# Shaping a minibinder against YlqD

A phenylalanine projects from a helix of the target, the YlqD protein, among mostly charged and polar neighbours. An 80-residue minibinder is modelled against this surface. All structures and binding outcomes here are computational estimates, and none has been measured.

Target sequence: MKFIRKAIVKHILTESKKEELLTDIQEQLFACQKEKKQLEFQQHKALKELGHKHDEHSIRLKYNKEIKKREERIHTLSFREQQIHKLELGSELKVDQVDLVIERNIGEEWFDEKSQLEIIVKDGLLIEYRESRNTHE

Starting binder: GMTEEEFYEDLKEELKEVFLELYPETKKYPKAFSEAVDEVIDELKEKGNGYDIDGDVFQEAMDALKEEMDERIDEEEDDQ

Modelled complex:
Amino acid sequence: MKFIRKAIVKHILTESKKEELLTDIQEQLFACQKEKKQLEFQQHKALKELGHKHDEHSIRLKYNKEIKKREERIHTLSFREQQIHKLELGSELKVDQVDLVIERNIGEEWFDEKSQLEIIVKDGLLIEYRESRNTHE
Amino acid sequence: GMTEEEFYEDLKEELKEVFLELYPETKKYPKAFSEAVDEVIDELKEKGNGYDIDGDVFQEAMDALKEEMDERIDEEEDDQ
């Protein structure tokens, strides 16, 4: 009989993989900084068009909330970038989880619930498939 | 390489700096802030989402700190 098991996909942090991750972060940073600038411009324009109206507080509150969200995201991306720079090459990074089809017949031992199936990928190549067990911890 | 302890120390330092920048009213409650930061870091350590860089740990810390600060400030104001 065939059953589905989860496996963790890990990528080896090569120089190429590290450069890929950093490039993706830089693209996200650029996009988020652009969104923040657009919101700041829209806020400025909205306040300028308000004139003598008493709704200034409501407009500031609306735009400040959205601007602050972009500022937090920028800091999140910047922190991730800093941490990636500190990772050792050759580290294994958890990046995904996939379903594996595994066969068990009646009378065979059931799966070890404390073990984890792991797939290791290096620069697009499947290099290792292993079962990781911790019977004490 | 980076250790788990180094990761959480980096996270704590950045969290304090960024939160005070974005929420400067926090400066009125220095004891509550210090306690809230320590609680958030301890909670994140228990989750074990550590130094493998899953990308959202800093945002989780910010969200948790906002909630923790709201609670501690309300408690201080109610005690007065």
């Amino acid at each position: 009989m065939k059953f589905i098991r989860k496996a963790i996909v890990k990528h080896i942090l090569t120089e190429s993989k590290k450069e890929e991750l950093l490039t993706d972060i830089q693209e996200q940073l650029f996009a988020c900084q652009k969104e923040k600038k657009q919101l700041e411009f829209q806020q400025h324009k909205a306040l300028k068009e308000l004139g003598h109206k008493h709704d200034e507080h409501s407009i500031r509150l609306k735009y400040n909330k959205e601007i602050k969200k972009r500022e937090e995201r920028i800091h999140t991306l910047s922190f991730r970038e800093q941490q990636i720079h500190k990772l050792e090459l050759g580290s294994e990074l958890k990046v995904d989880q996939v379903d594996l089809v595994i066969e068990r017949n009646i009378g065979e031992e059931w799966f070890d619930e404390k073990s984890q199936l792991e797939i290791i990928v290096k620069d697009g190549l499947l290099i290792e498939y292993r079962e990781s067990r911790n019977t004490h911890e | 390489g980076m250790t788990e302890e180094e990761f959480y120390e980096d996270l704590k330092e950045e969290l304090k700096e960024v939160f005070l920048e974005l929420y400067p009213e926090t400066k009125k409650y220095p004891k509550a802030f210090s306690e809230a930061v320590d609680e958030v870091i301890d909670e994140l350590k228990e989750k074990g989402n550590g130094y493998d860089i899953d990308g959202d740990v800093f945002q989780e810390a910010m969200d948790a700190l906002k909630e923790e600060m709201d609670e501690r400030i309300d408690e201080e104001e109610d005690d007065q």

That ring is target Phe79, surrounded by binder Phe7, Leu11, Glu14 and Phe58. To one side, binder Asp10 meets target Gln83 and Lys86; to the other, binder Tyr23, Gln59 and Lys66 converge on target Glu72. Each candidate is built on the current lead, initially this design, and compared with it.

## 1. Phe7→Trp + Leu11→Glu

Phe7→Trp + Leu11→Glu is strongly disfavored by the calculation, which finds no reliable placement for the binder. Both original residues touch target Phe79, so extra bulk or a partly buried charge may spoil the fit around it.

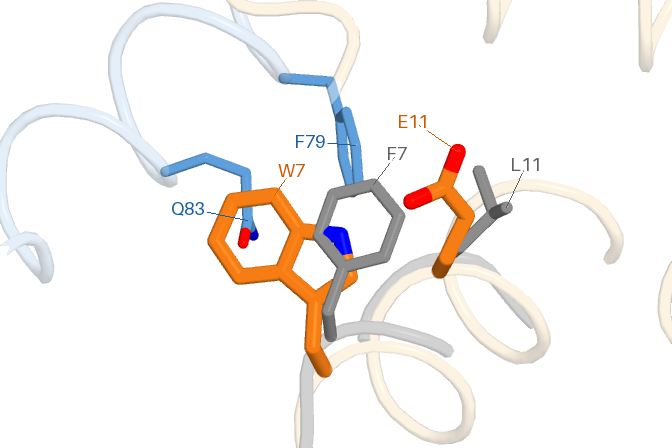
Phe7→Trp + Leu11→Glu overlaid on the earlier pose, with old side chains gray, new ones orange, and target Phe79 and Gln83 blue. Dashes in these pictures mark polar contacts in a single prediction; some don't hold up in repeat predictions, and the text doesn't count them.

## 2. Glu21→His + Phe58→Tyr

Glu21→His + Phe58→Tyr gives a far poorer predicted binder, with no dependable pose. Binder Glu21 only grazes target His75, whereas Phe58 nestles against target His75, Thr76 and Phe79. Burying a hydroxyl there could be costly, though the histidine may contribute.

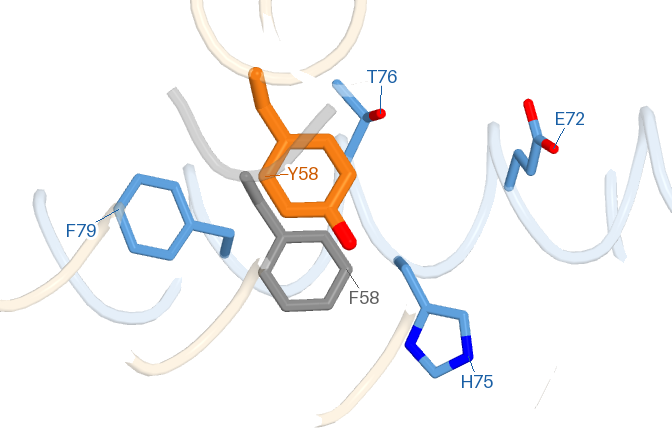
Phe58→Tyr beside target Glu72, His75, Thr76 and Phe79.

## 3. Met2→Asp + Asp10→Glu + Gln59→Tyr

By the model, Met2→Asp + Asp10→Glu + Gln59→Tyr is much less likely to bind. The original residues span the site, reaching target Gln83, Lys86 and Glu72. The new complex is too uncertain to show which change matters.

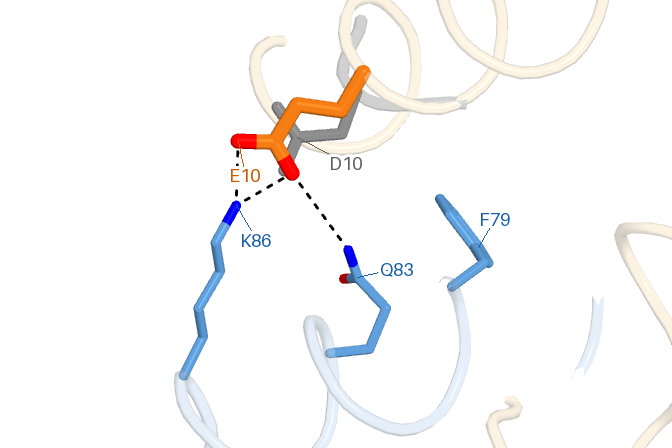
Asp10→Glu near target Phe79, Gln83 and Lys86.

## 4. Phe7→Tyr + Gln59→Leu + Lys66→Arg

The calculation heavily disfavors Phe7→Tyr + Gln59→Leu + Lys66→Arg and yields no convincing complex. Leucine cannot keep glutamine's hydrogen bond to target Glu72, and tyrosine adds polarity near target Phe79; either might hurt.

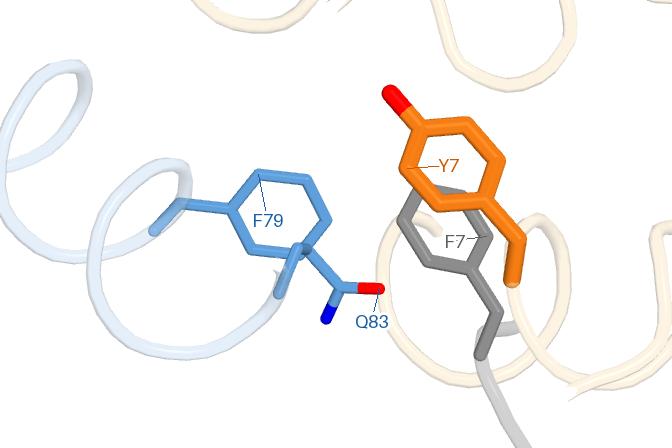
Phe7→Tyr with target Phe79 and Gln83.

## 5. Tyr51→Leu + Phe58→Leu + Met62→Leu

Tyr51→Leu + Phe58→Leu + Met62→Leu leaves predicted binding about level and is not kept. Binder Leu58 retains target Thr76 and Phe79, and Leu62 retains target Glu72. Binder Glu21 gains a hydrogen bond to target His75, perhaps offsetting polar links lost at Glu72.

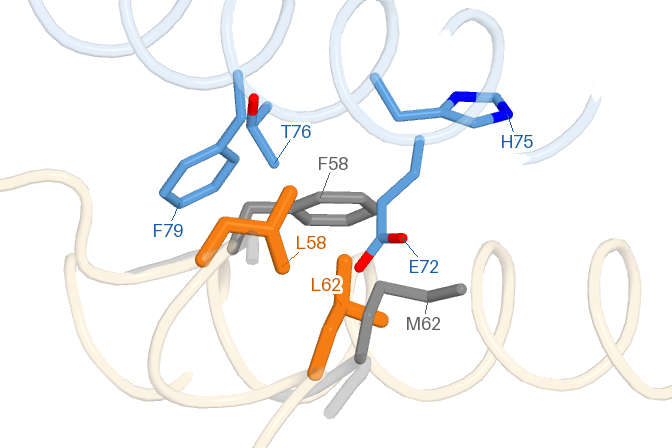
Phe58→Leu + Met62→Leu along target Glu72, His75, Thr76 and Phe79.

## 6. Asp10→Leu + Ile53→Gly + Phe58→Ala

Asp10→Leu + Ile53→Gly + Phe58→Ala is a comparable predicted binder, so the current lead stays. The mutated positions give up target His75, Gln83, Ile84, Lys86 and Leu87. New salt bridges, from binder Asp52 and Asp56 to target Lys94 and Arg73 respectively, may compensate.

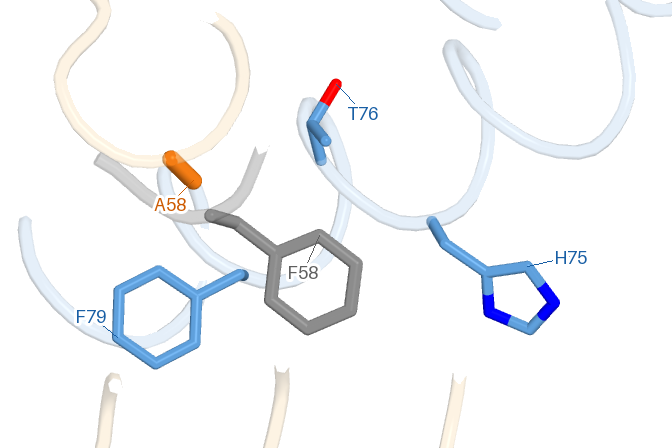
Phe58→Ala facing target His75, Thr76 and Phe79.

## 7. Met2→Leu + Asp54→Leu + Phe58→Leu

Met2→Leu + Asp54→Leu + Phe58→Leu is favored by the calculation and becomes the current lead. Where binder Asp54 merely brushes target Lys94, Leu54 settles against target Leu21, Leu93 and Val95. Binder Leu2 extends from target Gln83 to Lys86 and Leu87, while Leu58 keeps target Thr76 and Phe79. Covering more nonpolar surface plausibly explains the gain, though no single mutation can claim it.

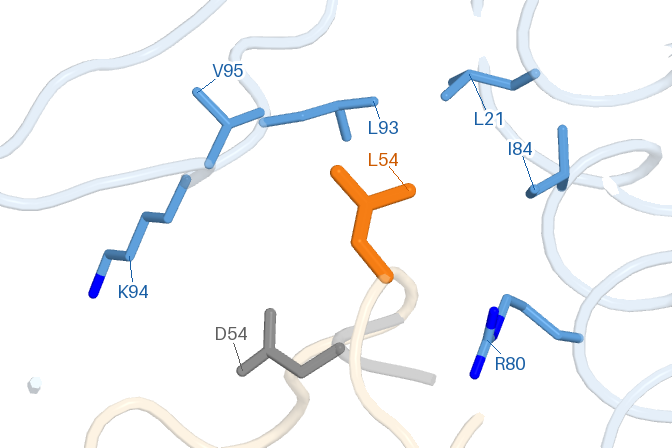
Asp54→Leu among target Leu21, Ile84, Leu93, Lys94 and Val95.

## 8. Leu2→Asn + Leu58→Tyr

Leu2→Asn + Leu58→Tyr makes a poorer predicted binder. Polar Asn2 lets go of target Gln83 and Leu87. Binder Tyr58 reaches target His75, but nearby Asp56, Gln59 and Met62 on the binder lose contacts, suggesting that the ring disturbs its neighbours.

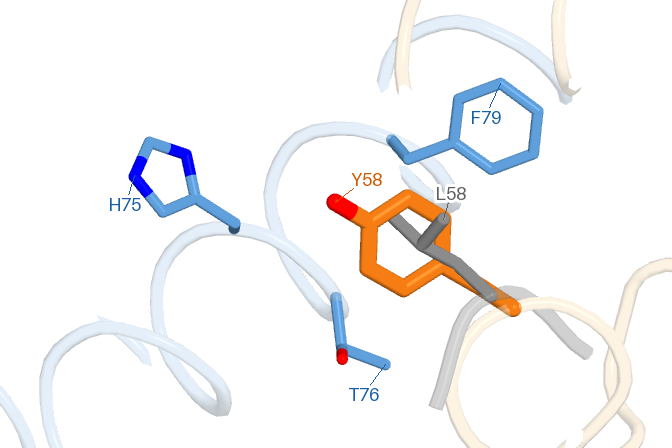
Leu58→Tyr against target His75, Thr76 and Phe79.

## 9. Phe7→Leu + Leu58→Glu

With Phe7→Leu + Leu58→Glu, the model finds binding less likely. Binder Glu58 gains a salt bridge to target Arg80, but Leu7 loses target Phe79, and binder Leu2 and Asp10 lose contacts with target Gln83. The new charge pair apparently cannot repay those losses.

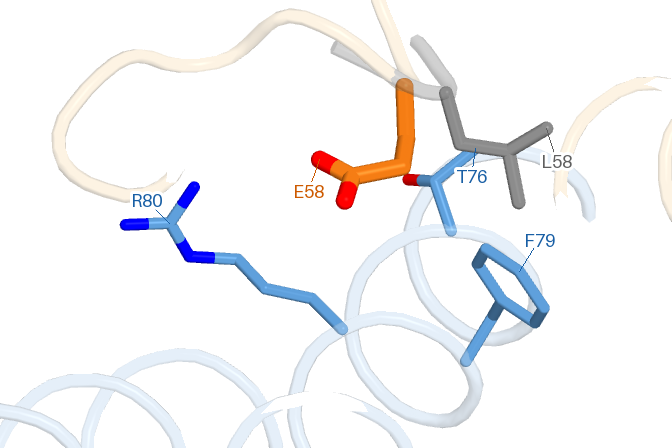
Leu58→Glu near target Thr76, Phe79 and Arg80, with the old binder overlaid on the new pose.

## 10. Leu2→Val + Leu54→Ile + Asp56→Tyr

Leu2→Val + Leu54→Ile + Asp56→Tyr is disfavored by the calculation. Tyrosine removes the binder's salt bridges to target Arg73 and Arg80. The beta-branched replacements also cover less: Val2 loses target Gln83 and Leu87, and Ile54 loses target Val95. Both charge and shape may count.

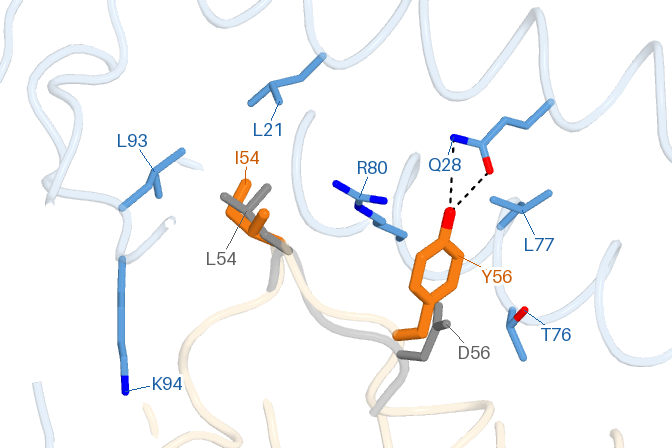
Leu54→Ile + Asp56→Tyr near target Leu21, Gln28, Arg80 and Leu93.

## 11. Phe7→Ile + Glu21→Lys + Leu58→Phe

The prediction hardly moves for Phe7→Ile + Glu21→Lys + Leu58→Phe, which is set aside. Binder Ile7 only skims target Phe79, and Lys21 lacks the hydrogen bond to target His75. Binder Val57 and Phe58 pick up those same target residues, possibly balancing the losses.

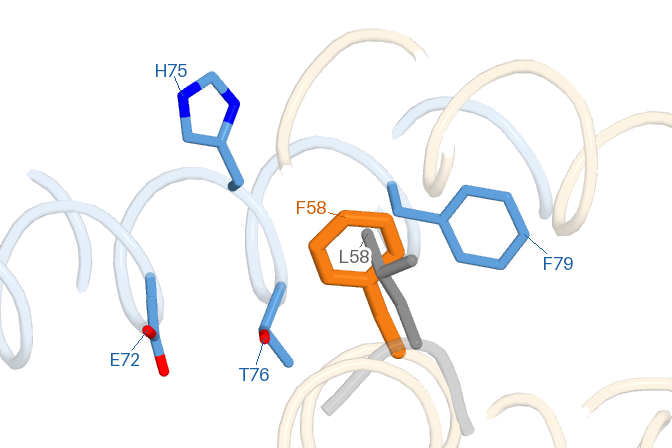
Leu58→Phe beside target Glu72, His75, Thr76 and Phe79.

## 12. Ile53→Gln + Gln59→Ala

Ile53→Gln + Gln59→Ala is about as likely to bind, by the model, and the current lead stands. Binder residue 53 trades target Gln83 and Leu87 for Lys94, while Ala59 drops the hydrogen bond to target Glu72. New backbone hydrogen bonds to target Lys94 and Arg80 may make up the difference.

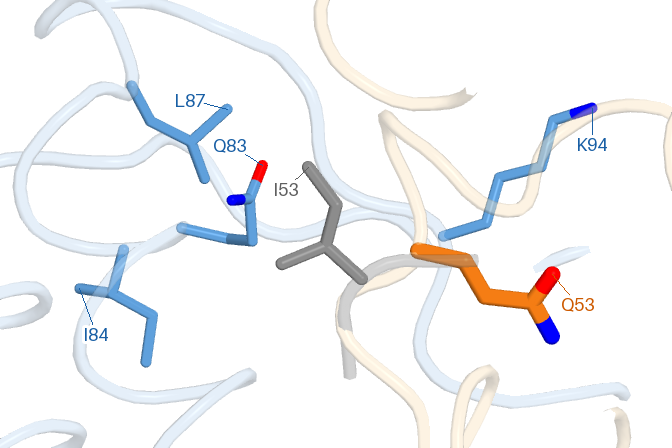
Ile53→Gln among target Gln83, Ile84, Leu87 and Lys94.

## 13. Gly1→Gln + Tyr23→Arg

The calculation is indifferent to Gly1→Gln + Tyr23→Arg, and neither is retained. Binder Arg23 loses tyrosine's contacts with target Lys68 and Glu72, while Gln1 rests against target Glu88. These effects may cancel, or both may be small.

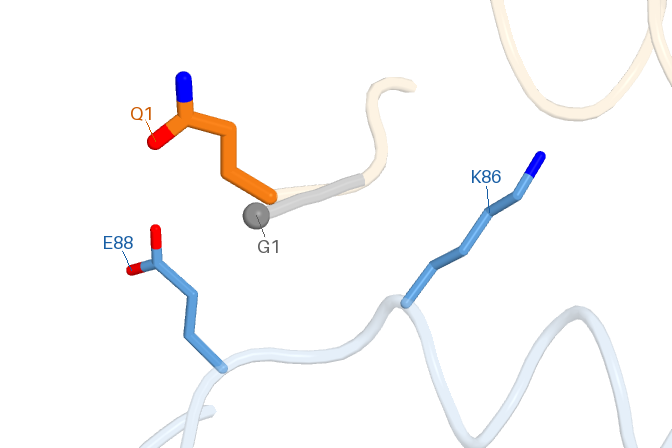
Gly1→Gln next to target Lys86 and Glu88.

## 14. Asp10→Glu + Leu22→Thr + Leu54→Phe

Asp10→Glu + Leu22→Thr + Leu54→Phe produces a much poorer predicted binder. Binder Phe54 still covers the nonpolar patch, and Glu10 keeps its polar partners while leaving target Phe79. Binder Thr22 no longer lies against target Glu71 and Glu72, and binder Tyr23 and Lys66 lose their bonds to Glu72. Loosening at that end is a plausible cause.

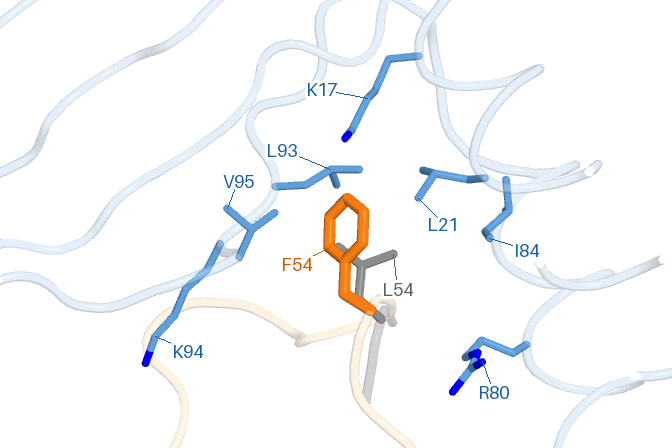
Leu54→Phe among target Lys17, Leu21, Leu93 and Val95.

## 15. Glu21→Asn + Asn49→Phe

The model rates Glu21→Asn + Asn49→Phe less likely to bind. Binder Phe49 finds target Leu93, and its loop gains backbone hydrogen bonds to target Lys94. However, binder residues 21 to 23 lose contacts with target His75, Glu71, Lys68 and Glu72, which seems to outweigh the gains.

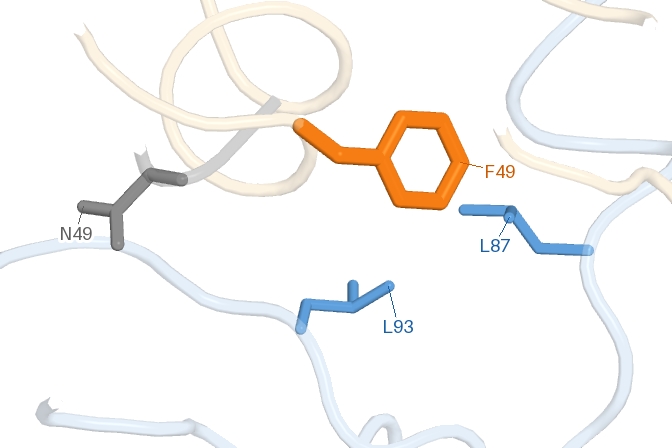
Asn49→Phe near target Leu87 and Leu93, with the old binder overlaid on the new pose.

## 16. Glu14→Asp + Glu21→Asp + Leu54→Ala

The calculation disfavors Glu14→Asp + Glu21→Asp + Leu54→Ala. Binder Asp14 still touches target Phe79, but Asp21 loses the hydrogen bond to target His75, and Ala54 keeps only target Val95. Shorter reach is the likely problem.

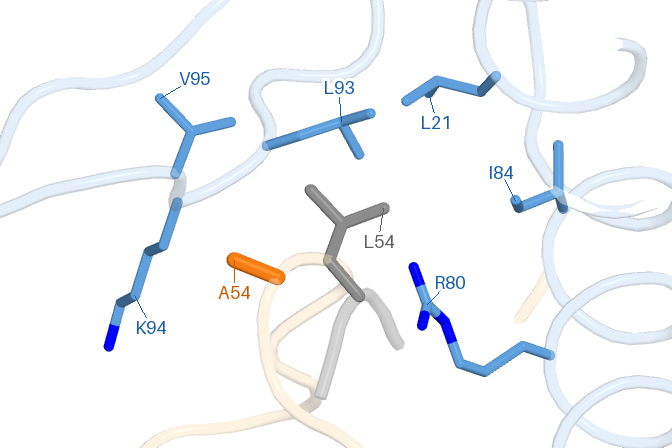
Leu54→Ala facing target Leu21, Leu93 and Val95.

## 17. Glu17→Lys + Tyr23→Trp

Glu17→Lys + Tyr23→Trp is a better predicted binder and takes over as the current lead. Binder Trp23 stays against target Lys68 and swaps tyrosine's hydrogen bond to target Glu72 for close packing; the broad indole probably suits the carbon stems of these charged side chains. Binder residue 17 has no consistent target contact before or after, but its charge reversal could help indirectly.

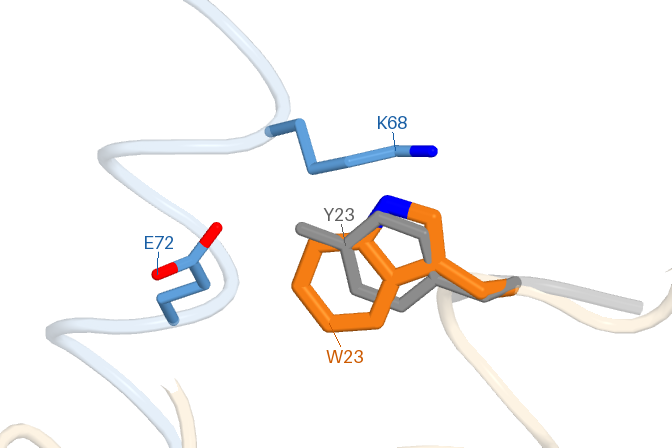
Tyr23→Trp against target Lys68 and Glu72.

## What YlqD wants from a binder

Candidate 17 is the best predicted binder overall, with a confidently modelled interface. It carries Met2→Leu + Glu17→Lys + Tyr23→Trp + Asp54→Leu + Phe58→Leu.

Final binder: GLTEEEFYEDLKEELKKVFLELWPETKKYPKAFSEAVDEVIDELKEKGNGYDILGDVLQEAMDALKEEMDERIDEEEDDQ

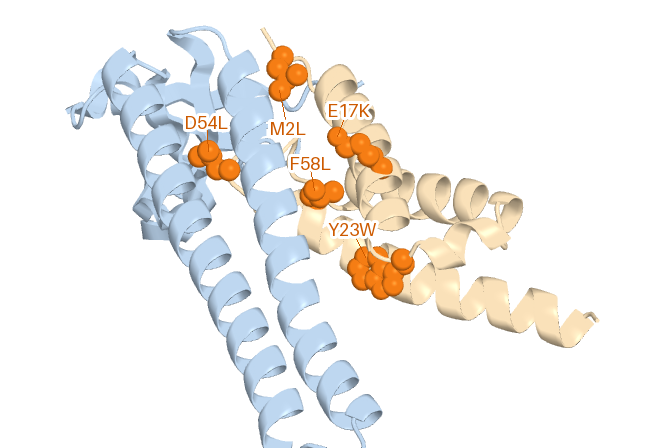
The final complex, with the target pale blue, the binder pale orange and side chains changed from the start as orange spheres.

The predictions favor a largely nonpolar collar around target Phe79, including binder Phe7, Leu11 and residue 58. Position 58 appears to tolerate leucine, phenylalanine or even alanine, whereas every candidate with tyrosine or glutamate there fares worse. Leucine is the preferred choice at binder position 2, beside target Leu87, and at 54, on the patch around target Leu21 and Val95.

Elsewhere, they favor binder Leu22 and Trp23 against target Lys68, Glu71 and Glu72, with acidic side chains facing basic ones: binder Asp10 at target Lys86, and binder Asp56 at target Arg73 and Arg80. They argue against making the collar more polar, shortening the leucines at 2 and 54, or gaining loop contacts at the expense of binder residues 21 to 23. Because every candidate combines mutations, each of these preferences remains an inference.